The binder covers a largely helical surface on a response regulator transcription factor from Actinomycetes, where leucines and a loop phenylalanine lie among charged side chains. The binder is a nanobody of 122 residues. All structures and effects on binding described here come from computation, with no experiment behind them.

Target sequence: MEVVHLTRTELLVLRELTTGQTLAKVAGTTFTSVNTIKTHVRSIYRKLGVGSRAEAIARARELRLLK

Starting nanobody: QVQLAESGGGLVQAGGSLRLSCAASGRDSGIFPMGWFRQAPGKERDFVAGINEDGSSTYYADSVKGRFTITRDNYKNTLYLQMDSLKPEDTAVYYCKGYGFDEGRRIVEAVWGQGTLVTVSS

Predicted complex (target, then binder):
Amino acid sequence: MEVVHLTRTELLVLRELTTGQTLAKVAGTTFTSVNTIKTHVRSIYRKLGVGSRAEAIARARELRLLK
Amino acid sequence: QVQLAESGGGLVQAGGSLRLSCAASGRDSGIFPMGWFRQAPGKERDFVAGINEDGSSTYYADSVKGRFTITRDNYKNTLYLQMDSLKPEDTAVYYCKGYGFDEGRRIVEAVWGQGTLVTVSS
């Protein structure tokens, strides 16, 4: 299995995705634009090989990128 | 890893001022965005103010714009909230939110302080 490498910012965004909040609210609490958050989410999904938030969280826990 | 401790809460009359501090300890690496949240009795925890990594961008809830100022001192690892023109509606437990990076596990986790009570009397 190839190693998945998320940046520190992508890990931060991934953690906030677990809160169930909208991307607009995630952008507010991470102090950036919604478009920037969407870019990070797209990159996270690509790196994890998934297409949804639920899949991303499940895959991330499988890989120990979340507690 | 990272632990956050708020201070500076207390009782103040309407129109008064308080300065909250949030000291971060055990910080390993990386500087992350930080923010302040508050929770009034019987309500959910609401966003108050946030600040990016180097302090160059700040964000405020509409209810506090022009009255509250968020700053950070990355040398002291401390987040501040200057609260001016306080109103009874600002009465709440104020929480500091930050993040920690676990180098060994390579994960980022949200960290909250214990909260500090601010009471604004009329």

Numbering runs sequentially along each chain, without an antibody numbering scheme. Mutations are always in the binder, and each variant is compared with its parent sequence, the best design up to that point.

## Variant 1

What does Y59S/Y99Q do? In CDR2, Y59 packs against target F31 and hydrogen-bonds to its backbone. In CDR3, Y99 lies against target L12 and E16, hydrogen-bonding to E16.

Result: Computed binding goes down, and the parent stays. No reliable pose emerges. Small polar side chains probably cannot replace the rings' packing, though either mutation could be responsible.

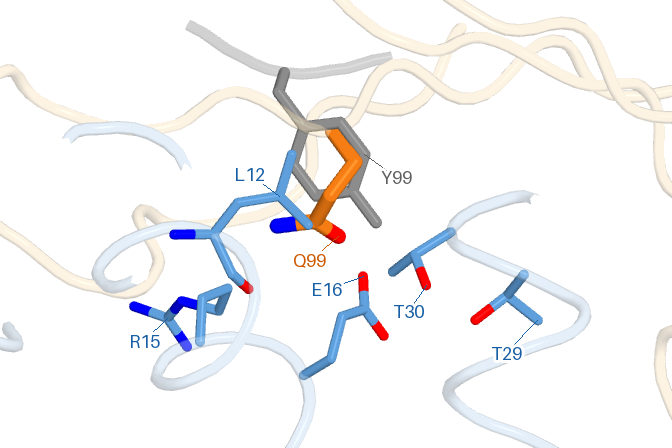
Y99Q laid onto the parent's pose near target L12, R15 and E16, with the old side chain gray, the new one orange and target residues blue. In every panel, a dashed line is a polar contact in that particular model; some don't hold up in repeat predictions, and the text doesn't count them.

## Variant 2

How does F32L/P33G fare in CDR1? F32 rests on target R8 and L12, and P33 on target L12 and F31.

Result: The variant ranks worse and is dropped. Its placement is uncertain; reduced packing or a floppier loop could explain the loss.

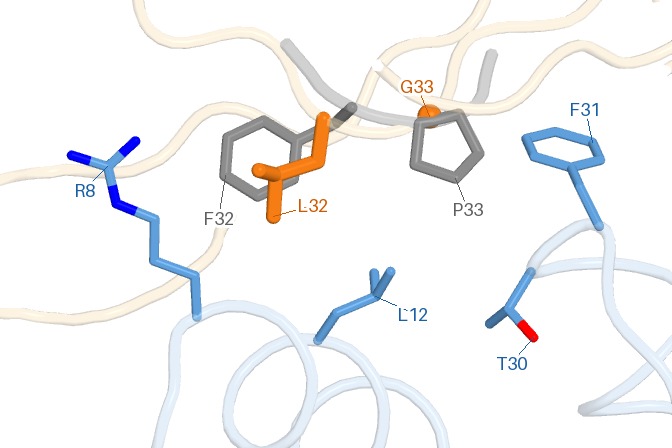
F32L/P33G beside target R8, L12 and F31.

## Variant 3

What follows from M34V, at a CDR1 residue that only grazes target F31?

Result: The mutation is predicted to impair binding and is discarded. No dependable pose is found. So faint a contact explains little, but methionine may support the loop from within.

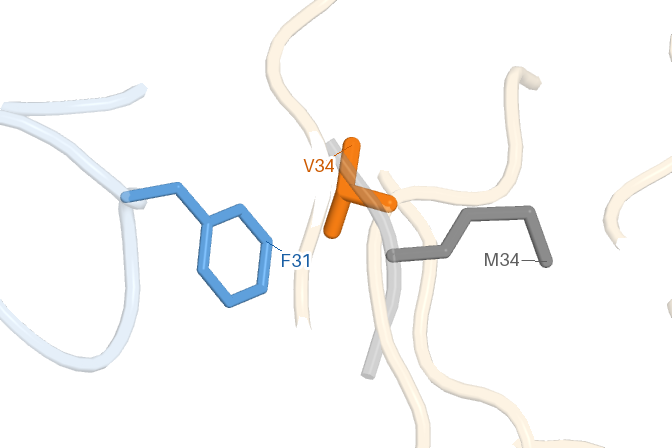
M34V near target F31.

## Variant 4

In CDR2, I51 also just brushes target F31. What does I51T do?

Result: Computed binding is essentially unchanged, so the parent stays. Threonine makes the same faint contact, suggesting that the interface depends little on this side chain.

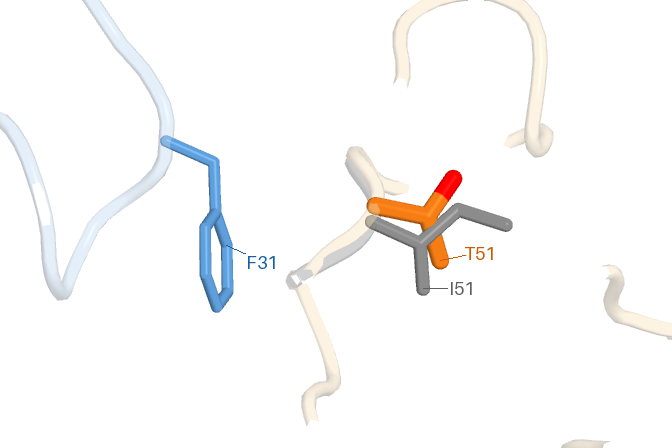
I51T near target F31.

## Variant 5

What happens with F32L alone, replacing the ring that rests on target R8 and L12?

Result: It ranks about level with the parent and is not adopted. Leucine only skims those residues, so the ring seems dispensable. This points to P33G, alone or in combination, as the problem in variant 2.

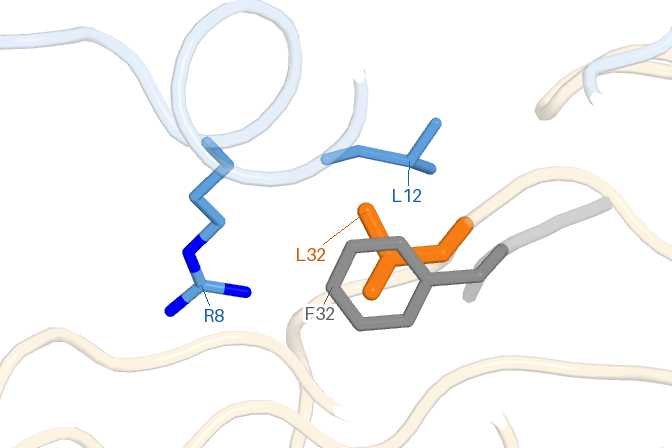
F32L beside target R8 and L12.

## Variant 6

What does E103R/A110P do in CDR3? E103 forms a salt bridge with target R8, while A110 barely reaches target R15.

Result: Computed binding goes up, and this becomes the parent sequence. P110 packs against R15, as does binder E109 now. R103 puts a positive charge near R8, which should be unfavorable. Proline's packing and rigidity are therefore the likelier source of the gain, although neither mutation is tested alone.

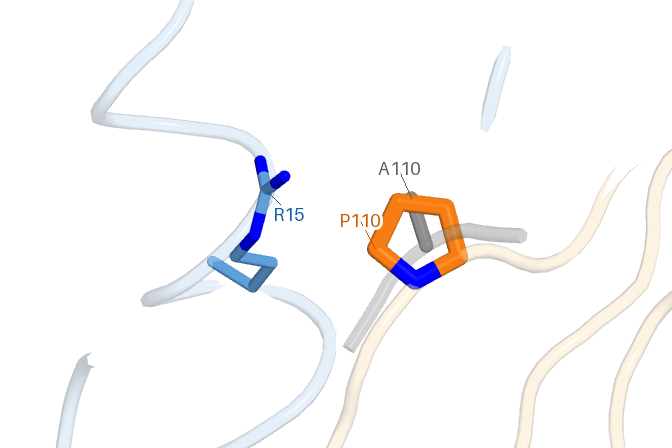
A110P beside target R15.

## Variant 7

How does Y59F/Y99G/R106K compare? In this parent, Y59 has no stable target contact, Y99 still packs on target L12 and E16 with its hydrogen bond to E16, and R106 in CDR3 hydrogen-bonds to the backbone of target L6.

Result: The variant ranks far worse and is set aside. It has no trustworthy pose. Removing the entire side chain at 99 is the most plausible cause, but the other mutations may contribute.

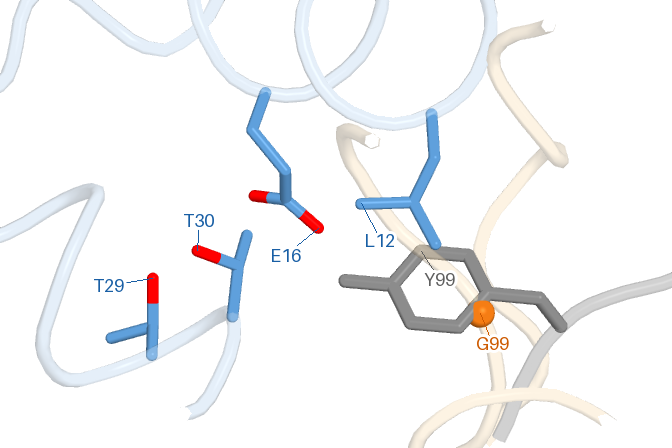
Y99G laid onto the parent's pose near target L12, E16, T29 and T30.

## Variant 8

What comes of Y99F/F101Y/G104R, all in CDR3? Y99 has its packing on target L12 and E16 and its bond to E16, F101 lies against target R8, and G104 makes no lasting contact.

Result: Computed binding rises sharply, and all three mutations carry forward. F99 gives up the hydrogen bond but packs against target F31 as well as L12 and E16. Y101 remains on R8, R104 finds no steady partner, and framework F47 gains contact with target G28. A purely nonpolar ring may fit better between L12 and F31, though the credit cannot be divided among the mutations.

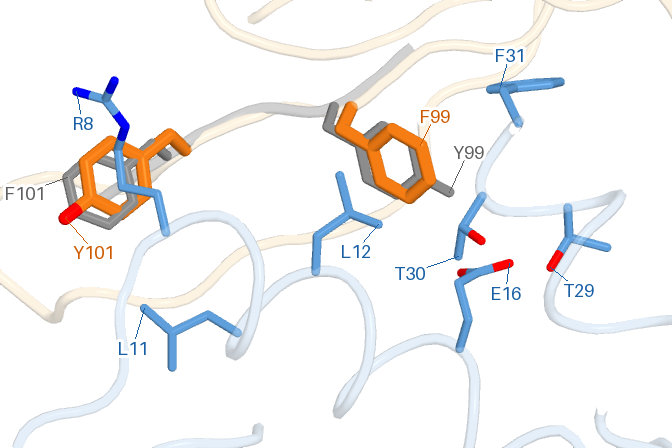
Y99F and F101Y among target R8, L12, E16 and F31.

## Variant 9

What is the effect of G35N/K97R? G35 in CDR1 grazes target F31. K97 in CDR3 forms a salt bridge with target E16, hydrogen-bonds to the T29 backbone and packs against F31.

Result: The pair is predicted to impair binding severely and is rejected. R97 retains only the salt bridge, and N35 brushes target T29 and F31. Binder F37 loses both of those residues, while F47 shifts from target G28 to T29. New contacts, binder N52 with F31 and Y59 with G28, do not compensate. The larger side chains probably crowd this region and shift the fit.

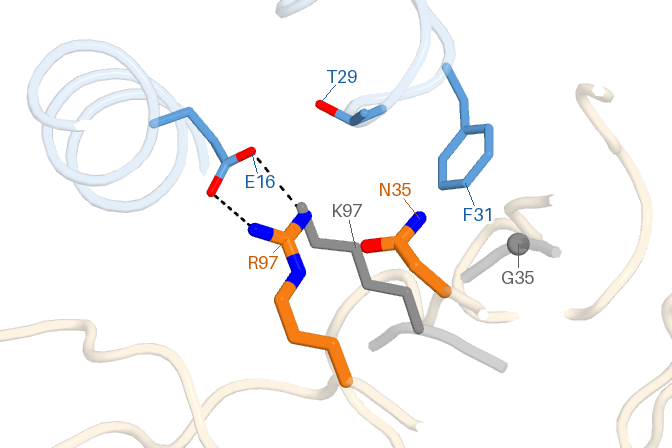
G35N/K97R near target E16, T29 and F31.

## Variant 10

R106 now hydrogen-bonds to target H5 and the L6 backbone. What does R106G do?

Result: Computed binding falls, and arginine stays. Glycine makes only glancing contact with target L11 and L65. The lost bonds, or a looser CDR3, may account for the drop.

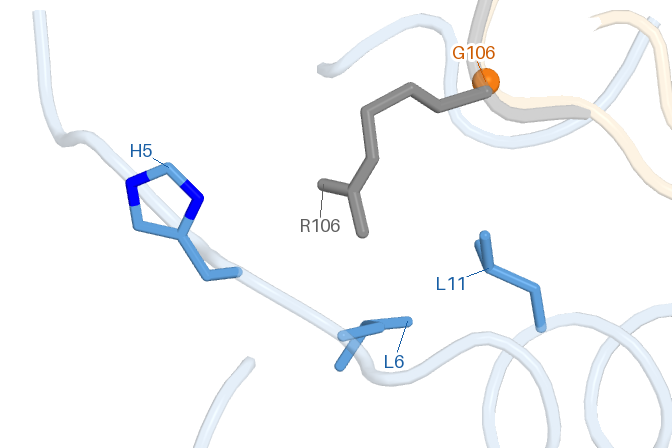
R106G near target H5, L6 and L11.

## Variant 11

How does F32L fare in the present parent, where F32 still rests on target R8 and L12?

Result: The ranking hardly moves, and F32 is retained. Leucine packs against both residues, so either hydrophobic side chain appears adequate.

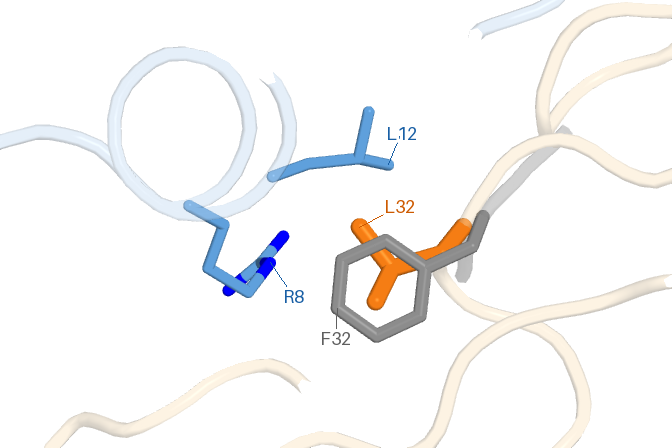
F32L next to target R8 and L12.

## Variant 12

What happens with F99T, at the ring lying against target L12, E16 and F31?

Result: Computed binding drops steeply, and the parent is kept. No convincing pose remains. Threonine is probably too short and polar to span these residues. This single mutation supports a role for the missing ring in variants 1 and 7.

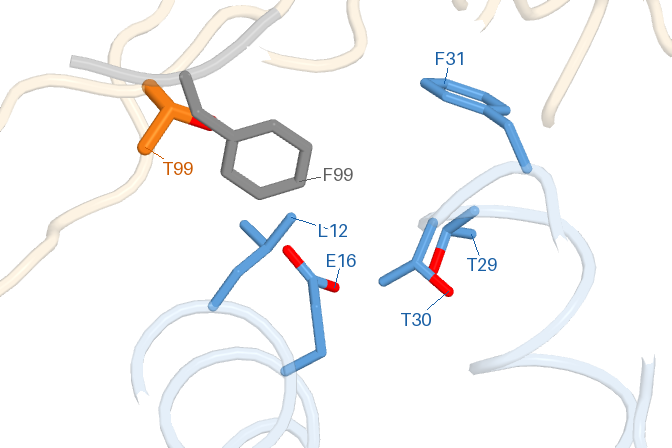
F99T among target L12, E16 and F31.

## Variant 13

P110 packs against target R15. What does P110L do?

Result: It ranks much worse and is not kept. The binder cannot be placed with confidence. Leucine may be too bulky here, and it lacks proline's restraint on the backbone.

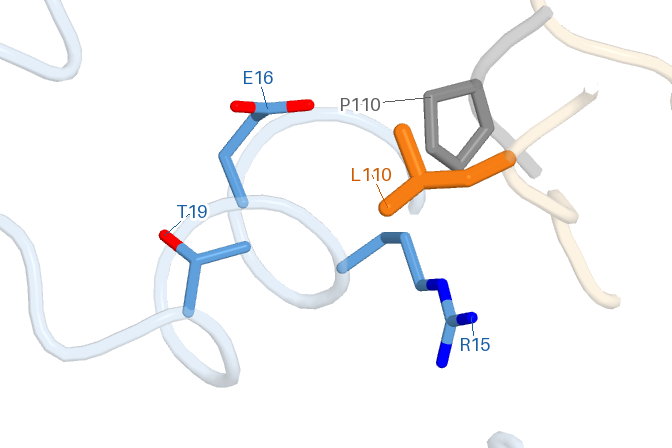
P110L near target R15, E16 and T19.

## Variant 14

How does F99Y/G100W/R106G compare? F99 contacts target L12, E16 and F31, its CDR3 neighbor G100 has no steady partner, and R106 bonds to target H5 and the L6 backbone.

Result: Computed binding goes far down, so the parent stands. Y99 regains the hydrogen bond to E16, but both it and binder K97 lose their packing on F31. W100 makes no stable contact, G106 merely skims target L11, and binder I107 gains target L65. The loss exceeds that from R106G alone, suggesting an added cost from the hydroxyl, the tryptophan or both.

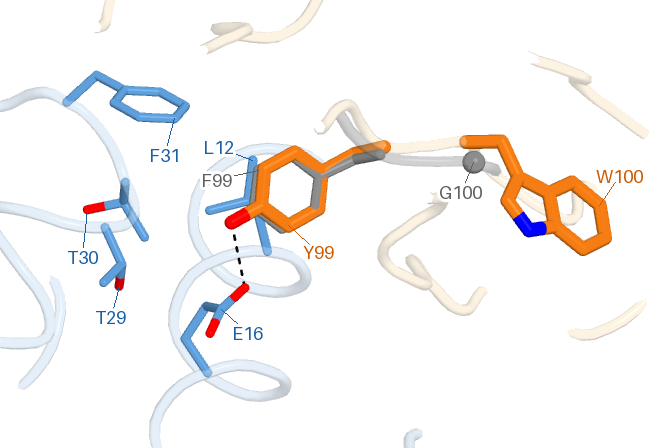
F99Y/G100W near target L12, E16 and F31.

## Variant 15

What follows from N52S, at a CDR2 residue with no steady target contact?

Result: The mutation is predicted to improve binding and joins the parent sequence. Serine has no steady contact either, and binder P33 loses its packing on target L12. The contacts do not explain the gain.

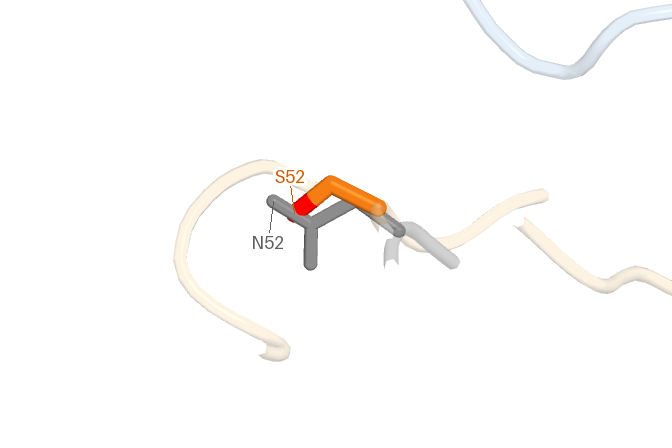
N52S, with no target residue close enough to draw.

## Variant 16

What does R106G/P110A do? In this parent, R106 only brushes target V4, H5, L11 and L65, while P110 packs against target R15.

Result: The variant ranks far worse and is dropped. G106 grazes target L11, and A110 barely reaches R15 and E16. Binder E109 trades its packing on R15 for a salt bridge with target K67, while binder R105 comes near that same positive residue. A weaker hold on R15 and a more flexible CDR3 are plausible causes, and both mutations may contribute.

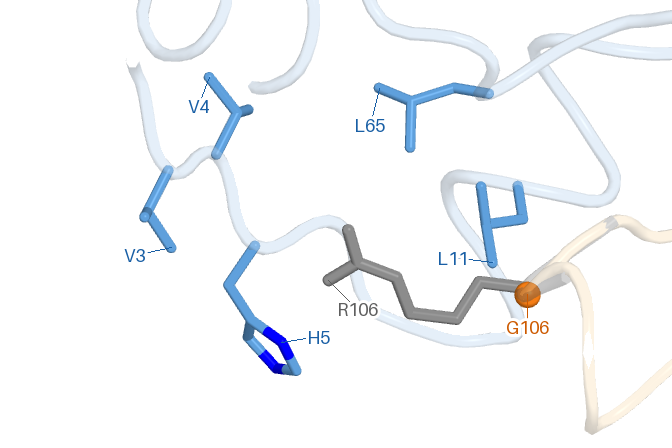
R106G near target V4, H5, L11 and L65.

## Variant 17

In CDR1, binder I31 packs against target R8. What is the effect of I31L?

Result: Computed binding goes down, and isoleucine stays. Leucine also packs against R8, so the contacts offer no explanation, though the different branching may matter.

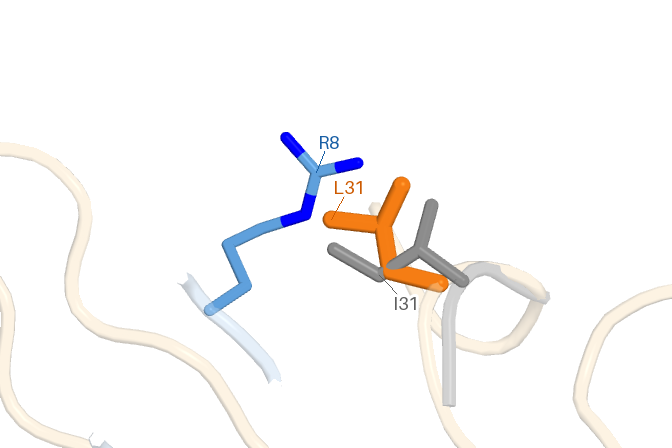
I31L beside target R8.

## The overall best design

Variant 15 is the best design, carrying N52S/Y99F/F101Y/E103R/G104R/A110P. It ranks far better than the start, and its interface is predicted with confidence.

Final nanobody: QVQLAESGGGLVQAGGSLRLSCAASGRDSGIFPMGWFRQAPGKERDFVAGISEDGSSTYYADSVKGRFTITRDNYKNTLYLQMDSLKPEDTAVYYCKGFGYDRRRRIVEPVWGQGTLVTVSS

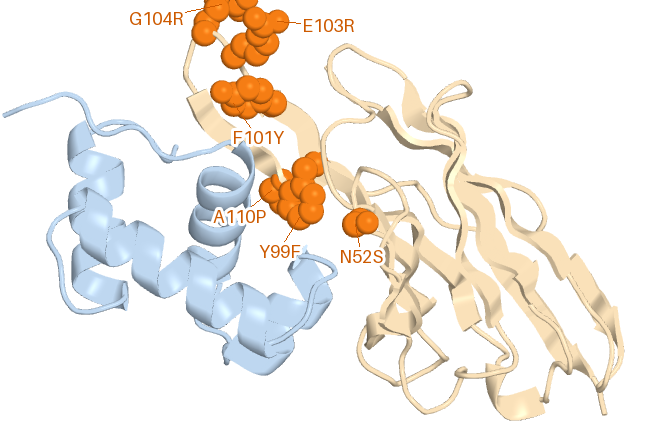
The final complex, with the target pale blue, the binder pale orange and side chains that differ from the start as orange spheres.

## What this target wants

The predictions favor nonpolar packing around target L12 and F31. Binder position 99 needs an aromatic ring, with phenylalanine in the best designs. Binder P33, F37, F47 and Y59 also surround F31. Lysine suits position 97, where it pairs with target E16 while reaching F31 and the T29 backbone.

At target R15, the models favor binder P110, with E109 supplying a salt bridge. Target R8 is covered by binder I31, a hydrophobic residue at 32 (phenylalanine or leucine) and a ring at 101; the best design has no salt bridge to it. Binder I107 covers target L65, and V108 covers L11 and L12. Away from direct contact, the predictions prefer serine to asparagine at 52 and methionine to valine at 34.

The predictions argue against small residues at 99, leucine at 31 or 110, and glycine at 106. With less certainty, because these mutations come in combinations, they also disfavor glycine at 33, alanine at 110 and added bulk at 35, 97 or 100.